Student: What surface of the target does this nanobody cover?

Tutor: The target is a nucleotidyltransferase domain-containing protein from Chitiniphilus, possibly just one domain of it. The modelled site lies on helices and mixes hydrophobic, polar and charged side chains. Nothing here is measured: structures are computed, and each effect is called from a prediction model's score for the interface.

Student: Here is the target: MSMEISNTWRRNELKVKLESLSDRGYQERVWVEGIMPHGVVHDDFDLAVHFIFDDTDLADDIQSCIGEFLFNQYEVDCVALVVKSIDVVFDRYGINRSDGFYIKTPEWDDVVFYAGKALSKLNELDEK

And the starting nanobody: EVQLVESGGGLVQAGGSLRLSCVASGITISDDGFAWYRQPPGNERDWVATILDSLIDYADSVKGRFTVSRDNAKNTLYLQMNSLEPEDTATYYCWDITSDIWGQGTLVTVSS

This is the structural model for those sequences.
């Protein structure tokens, strides 16, 4: 029996954001150098920030996302670390830096790592 | 090598208290996110509590009865369980979210 969520589109968007956050080569080519993938008009770090902090409840009430686009508490715990790691970067450096600035900070290592772990968990659970 | 070792489980009568410990090695407790889960006999693993930095959240079934804390000097995470009920009977696990490492579990049995 597959798990049930009400918003498959939002789940797919979350996976896309996690993929970009976990891929330093993509960040350098796309966000910093502006070399967009085929069929993509624009992408940058700010789109992930808006998704997490403005468009969804991931930053404000992540528990409410269970049943909408997260399956269970395991996913919540993994994604919450991504959100926290971004908050740490913003707390230390402010919110008005370039993408190239953020990805060079030592704290960005945690963003990349936690995003990769969260994406792995979501992919694992999608395959069940 | 990251290792988590739970202890403090045992047999206790309903209304009693226990404190579980989770000792970490190979990772610093203060730098990471951790959770307590429990697996009742014959059931799936249930979430109990999560600690991320200063944020602590609890499952509704344990709020007001269970408290998570940590001792950074001992690199140890604690679960204080008060007002225990038979429904709290389970193997309790700590989980390091970052490394995806679980402890071996410690059995808590609450008798009526």
């Amino acid at each position: 029996m597959s798990m049930e969520i009400s918003n498959t589109w939002r789940r797919n968007e979350l996976k896309v954001k996690l993929e970009s956050l976990s891929d330093r080569g993509y960040q350098e080519r796309v966000w910093v150098e502006g070399i967009m993938p085929h069929g993509v008009v624009h992408d940058d770090f700010d789109l992930a920030v808006h998704f997490i902090f403005d468009d969804t409840d991931l930053a404000d009430d992540i528990q409410s996302c269970i049943g909408e686009f997260l399956f269970n508490q395991y996913e919540v715990d993994c994604v919450a670390l991504v959100v926290k790691s971004i908050d740490v970067v913003f707390d230390r450096y402010g919110i008005n830096r370039s993408d190239g600035f953020y990805i060079k900070t030592p704290e960005w290592d945690d963003v990349v790592f936690y995003a990769g772990k969260a994406l792995s968990k979501l992919n694992e659970l999608d395959e069940k | 090598e990251v290792q988590l070792v739970e202890s403090g489980g045992g047999l206790v009568q309903a209304g009693g208290s226990l404190r579980l410990s989770c000792v970490a090695s190979g990772i610093t407790i203060s730098d990471d996110g951790f959770a307590w889960y429990r697996q009742p006999p014959g059931n799936e693993r249930d979430w109990v509590a999560t600690i991320l930095d200063s944020l602590i959240d609890y499952a509704d079934s344990v709020k007001g009865r269970f408290t998570v804390s940590r001792d950074n000097a001992k690199n140890t995470l604690y679960l204080q369980m008060n007002s225990l009920e038979p429904e709290d009977t389970a193997t309790y696990y700590c989980w390091d979210i970052t490394s995806d490492i679980w402890g071996q579990g410690t059995l808590v049995t609450v008798s009526s």

Numbering runs sequentially along each chain, with no antibody scheme. Mutations are always in the binder, and each step is compared with the parent sequence, the best design so far. What does D53Y+T98Y do, in CDR2 and CDR3?

Tutor: The starting design has no reliable pose, so neither old residue has known partners. The predicted effect is negative. The variant also lacks a reliable pose, leaving no contacts to explain the loss.

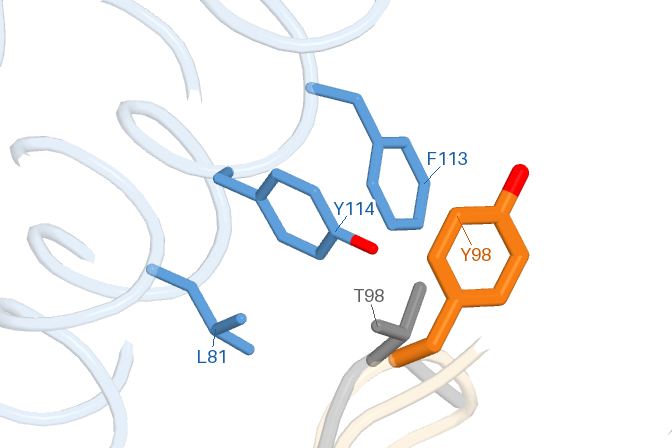
T98Y is shown near target L81, F113 and Y114, with the old side chain gray, the new one orange and target residues blue. The close-ups each come from a single predicted structure, whose polar contacts are dashed; the discussion ignores those that don't recur across predictions.

Student: What about G33S+T50A, in CDR1 and CDR2?

Tutor: Again, the old residues cannot be placed against the target. This pair scores below the parent sequence. Docking remains uncertain, so the cause is unclear.

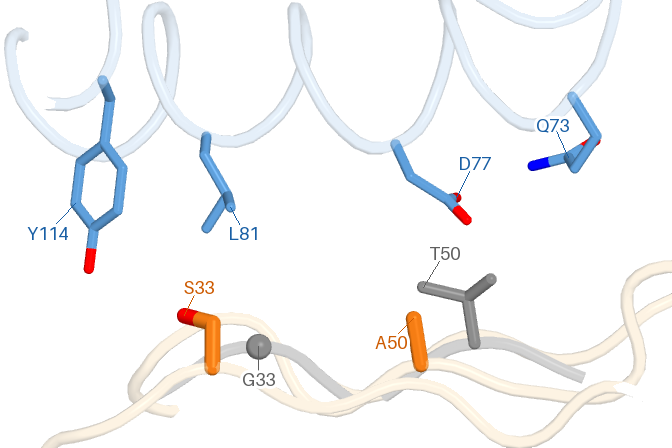
T50A and G33S are shown with target Q73, D77, L81 and Y114.

Student: And L52I, in CDR2?

Tutor: L52 has no dependable contacts to start from. The mutation brings a large predicted gain and is carried forward. A confident pose appears, with I52 against target A80, L81 and K84. Isoleucine is as large as leucine but branches nearer the backbone, a shape that probably fits this patch of helix better.

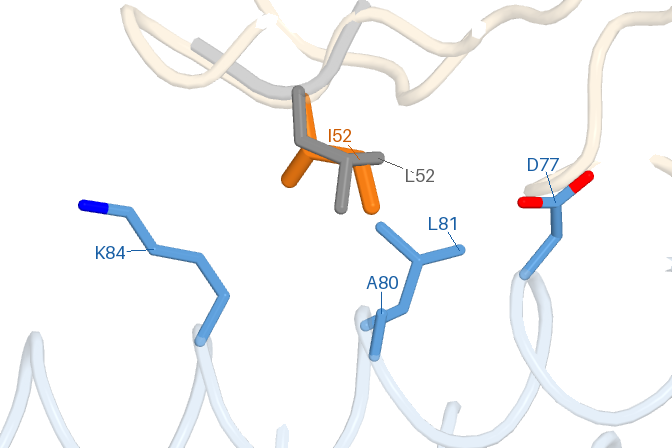
L52I is shown with target D77, A80, L81 and K84.

Student: How does D57N+I97K fare?

Tutor: D57, in CDR2, hydrogen-bonds to target Q63, while I97, in CDR3, rests against target D77, C78 and L81. The variant is far inferior by the score, and its pose becomes uncertain. Burying a charged lysine where isoleucine sat could be costly, though the two mutations are not separated.

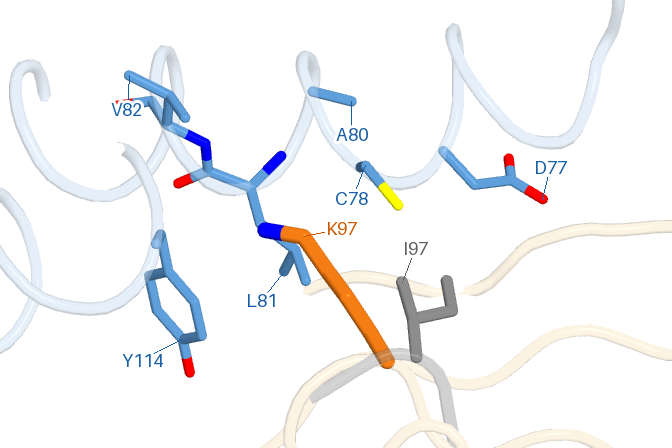
I97K is overlaid on the earlier design's pose, near target D77, C78 and L81.

Student: What happens with G33K+S99T?

Tutor: G33 just grazes target L81, and S99, in CDR3, has no lasting contact. There is a large predicted loss, with no trustworthy pose. A long lysine might crowd a spot where glycine fits, but S99T could also contribute.

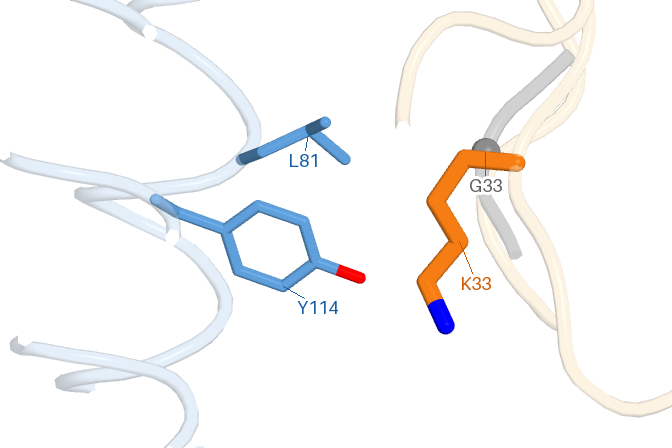
G33K is shown with target L81 and Y114.

Student: And T98Y+S99D?

Tutor: T98 lies against target Y114 and hydrogen-bonds to it, while S99 has no stable partner. The predicted effect is strongly negative, and the model cannot settle on a pose. Losing that bond, adding a phenol ring or introducing a negative charge could each be responsible.

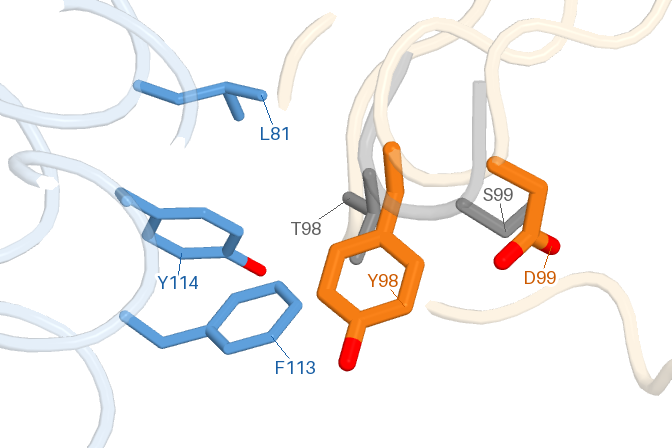
T98Y and S99D are shown with target L81, F113 and Y114.

Student: What does I97S do alone?

Tutor: It replaces the side chain nestled against target D77, C78 and L81. The variant scores far below the parent sequence and has no reliable pose. Here one mutation accounts for the result: small, polar serine presumably cannot cover the surface that isoleucine does.

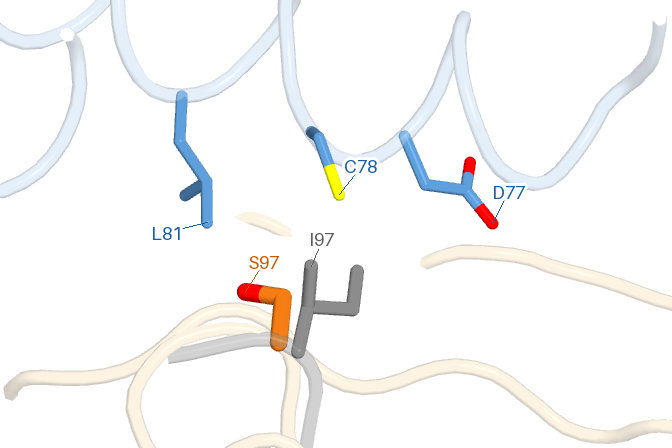
I97S is overlaid on the earlier design's pose, with target D77, C78 and L81.

Student: How about G33R+D53E+I97V?

Tutor: G33 brushes target L81, D53 leans on target K84 and forms a salt bridge with it, and I97 covers target D77, C78 and L81. Together they give a large predicted loss, and confidence in the pose disappears. D53E and I97V are conservative, whereas G33R adds bulk and charge, but none can be singled out.

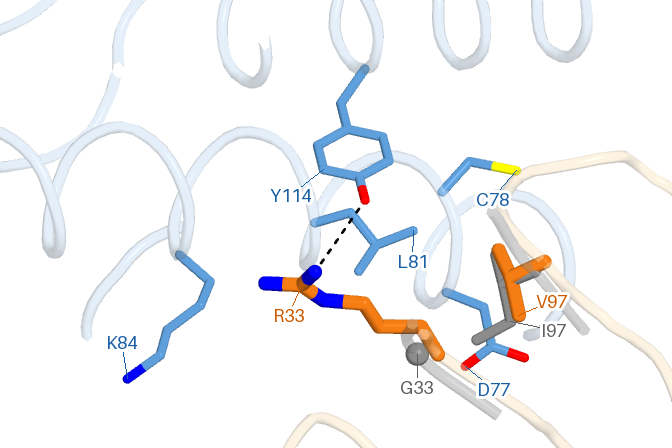
I97V and G33R are shown with target D77, C78, L81, K84 and Y114.

Student: And I52V+D53S+I97K?

Tutor: I52 and I97 both touch target L81 and its neighbours, and D53 pairs with target K84. This combination is much inferior by the score, again without a dependable pose. It alters both hydrophobic contacts and removes a salt bridge, so several causes are plausible.

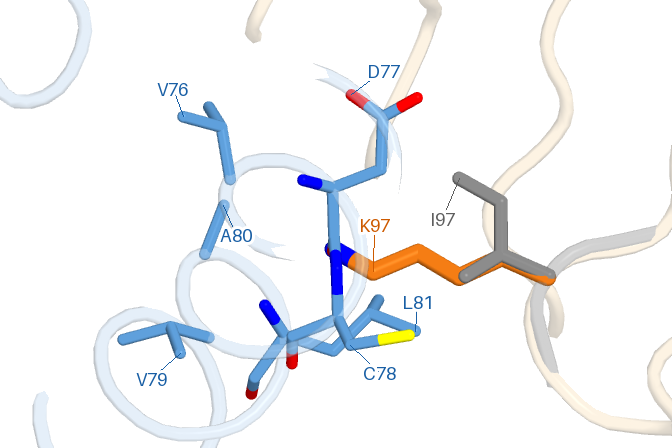
I97K is overlaid on the earlier design's pose, near target D77, C78, A80 and L81.

Student: What about I52V by itself?

Tutor: I52 spans target A80, L81 and K84. Shortening it gives a predicted loss, though the pose survives. V52 still meets target L81 and K84 but no longer reaches A80. Elsewhere, binder T98 picks up target F113, and binder W47 leaves target Q63. Valine keeps the early branch, so the missing carbon probably matters for filling the patch.

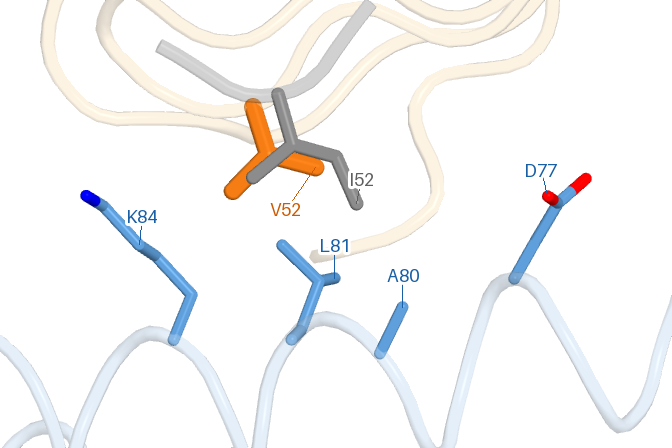
I52V is shown with target D77, A80, L81 and K84.

Student: What comes of S99L+D100Q, in CDR3?

Tutor: S99 has no persistent contact, and D100 only skims target K117. The pair scores above the parent sequence and is kept. Q100 hydrogen-bonds to target K121, while L99 finds no steady partner. Binder D31 gains a backbone hydrogen bond to target Y114 and binder T98 meets target F113, while binder Y37 and W95 lose contact with target D77. Glutamine's longer, neutral side chain may suit this edge, but the credit belongs to the pair.

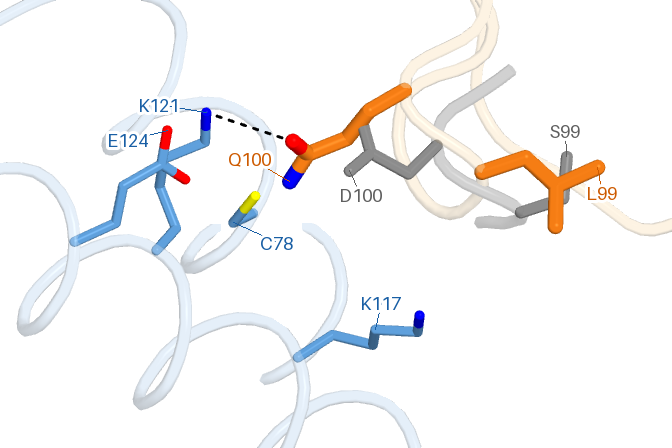
D100Q and S99L are shown with target C78, K117, K121 and E124.

Student: And D53G+D57T+T98F?

Tutor: D53 has its salt bridge to target K84, D57 its hydrogen bond to target Q63, and T98 sits against target F113 and Y114. The predicted effect is positive, and all three join the parent sequence. F98 contacts target F113, Y114 and K117, and binder Q100 now lies against K117 too. G53 hardly touches target K84, T57 has no stable partner, and binder D31 loses its bond to target Y114. Wider aromatic packing plausibly outweighs the lost polar contacts, although T98F is not isolated.

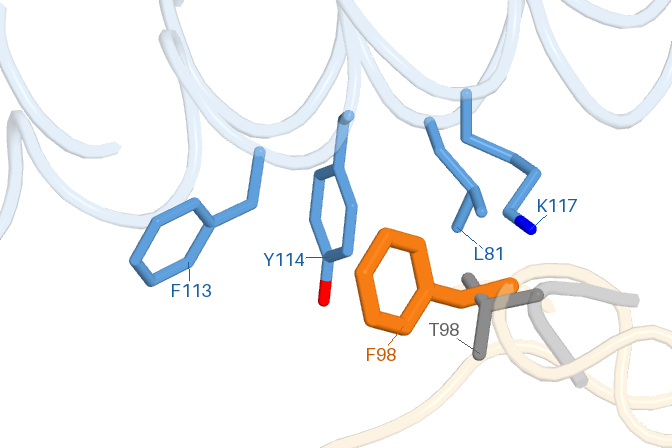
T98F is shown with target L81, F113, Y114 and K117.

Student: What if two positions revert, with F98T+Q100D?

Tutor: F98 covers target F113, Y114 and K117, while Q100 touches target K117 and hydrogen-bonds to K121. The result is a large predicted loss. T98 keeps target F113 and Y114, but neither new residue packs against K117. D100 forms a salt bridge with target K121, yet sits near the like-charged target E124. Binder Y37 gains hydrogen bonds to target D77 and the Y74 backbone, and binder W95 returns to D77. Lost packing and charge repulsion probably outweigh those additions.

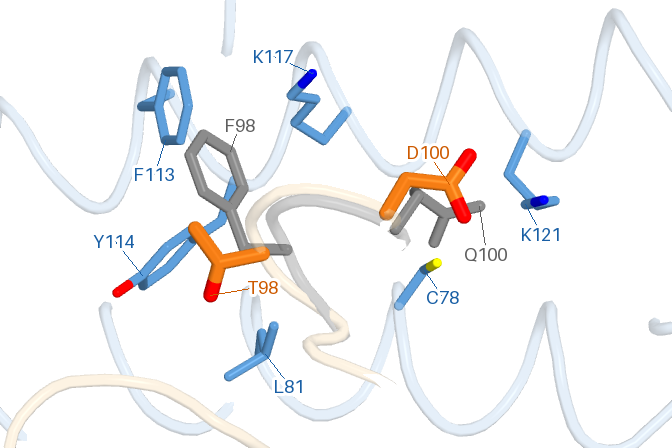
F98T and Q100D are shown with target F113, Y114, K117 and K121.

Student: How does D32I do, in CDR1?

Tutor: D32 makes only glancing contact with target Y114. The variant is inferior by the score. I32 is just as marginal there, and binder Q100 loses its packing against target K117. The effect may be indirect, and the local contacts do not explain it.

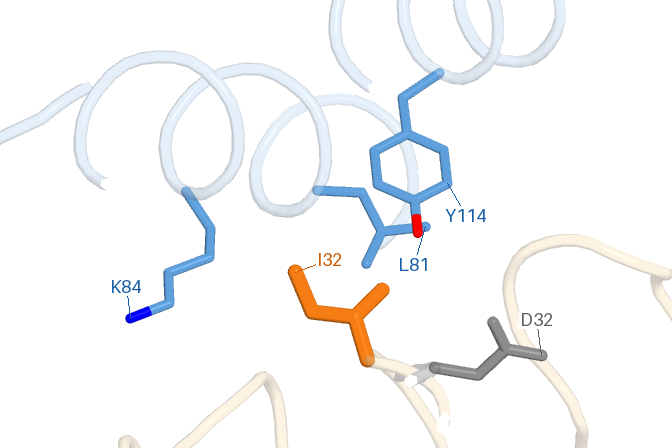
D32I is shown with target L81, K84 and Y114.

Student: And D31S+D32I+L55K?

Tutor: D31 and D32 both graze target Y114, and L55, in CDR2, has no regular partner. The variant scores level with the parent sequence, which stays. S31 and I32 still only graze target Y114, and K55 engages nothing steadily. The other mutations may offset D32I, but the contacts do not show how.

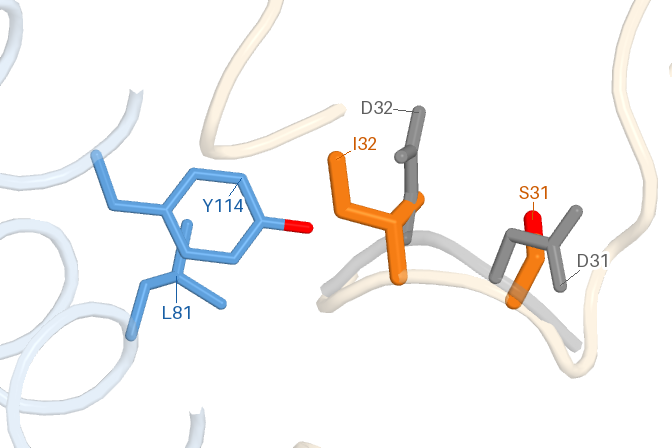
D32I and D31S are shown with target L81 and Y114.

Student: What about S30G+D31S+F34L, all in CDR1?

Tutor: Of these, only D31 touches the target, faintly, at Y114. The predicted effect is neutral, so the mutations are not kept. None of the new residues holds a contact, suggesting that these positions contribute little directly.

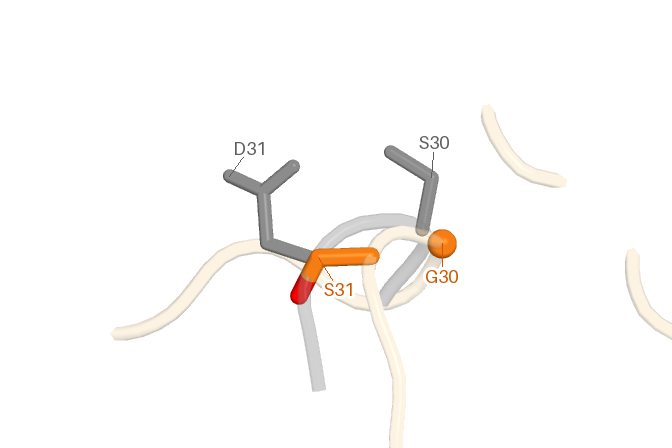
D31S and S30G are shown, with no target residue close enough to draw.

Student: And I52T?

Tutor: I52 sits against target A80, L81 and K84. Threonine there scores far below the parent sequence, and the pose becomes unreliable. It is shaped much like valine, which kept a pose in an earlier background, but has a hydroxyl in place of a methyl. The patch seems to need hydrophobicity as well as shape.

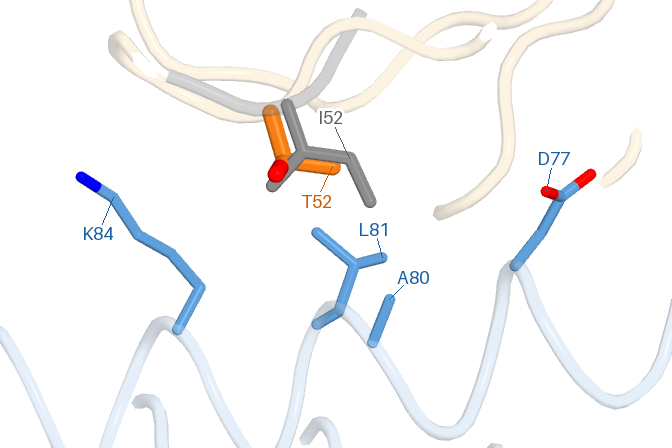
I52T is shown with target D77, A80, L81 and K84.

Student: Which design is best overall?

Tutor: It carries L52I+D53G+D57T+T98F+S99L+D100Q, scores far above the start and has a confidently predicted interface, though real binding is unknown.

Its sequence is: EVQLVESGGGLVQAGGSLRLSCVASGITISDDGFAWYRQPPGNERDWVATIIGSLITYADSVKGRFTVSRDNAKNTLYLQMNSLEPEDTATYYCWDIFLQIWGQGTLVTVSS

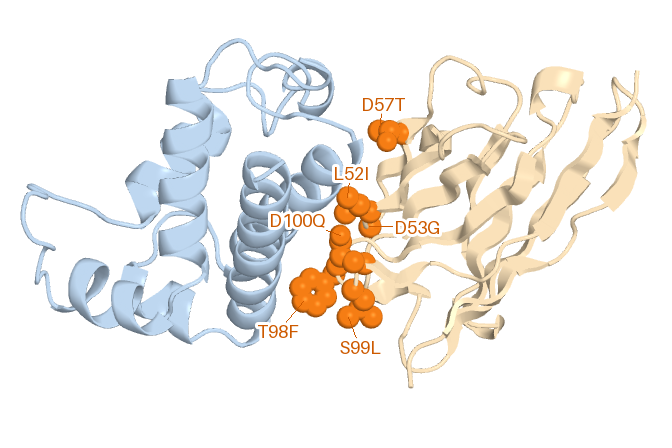
The final complex is shown with the target pale blue, the binder pale orange and the side chains that differ from the start as orange spheres.

Student: So what does this target want from a binder?

Tutor: The predictions favor hydrophobic side chains around target L81, with isoleucines at binder positions 52 and 97. At 52, valine is worse, and leucine or threonine much worse. Every replacement tried at 97 accompanies a large loss, though only serine is isolated.

They also favor binder F98 against target F113, Y114 and K117, with neutral Q100 reaching target K121, on evidence from combined mutations. Binder Y37, W95 and W102 surround target Y74, binder W47 meets target Q73, and binder T50 hydrogen-bonds to target D77, but none of these is probed alone.

The binder's aspartates at 53 and 57 appear dispensable alongside F98. The predictions argue against small polar residues at 52 or 97 and, more tentatively, against lysine at 97, long positive side chains at 33, tyrosine at 98, and a negative charge at 100 near target E124.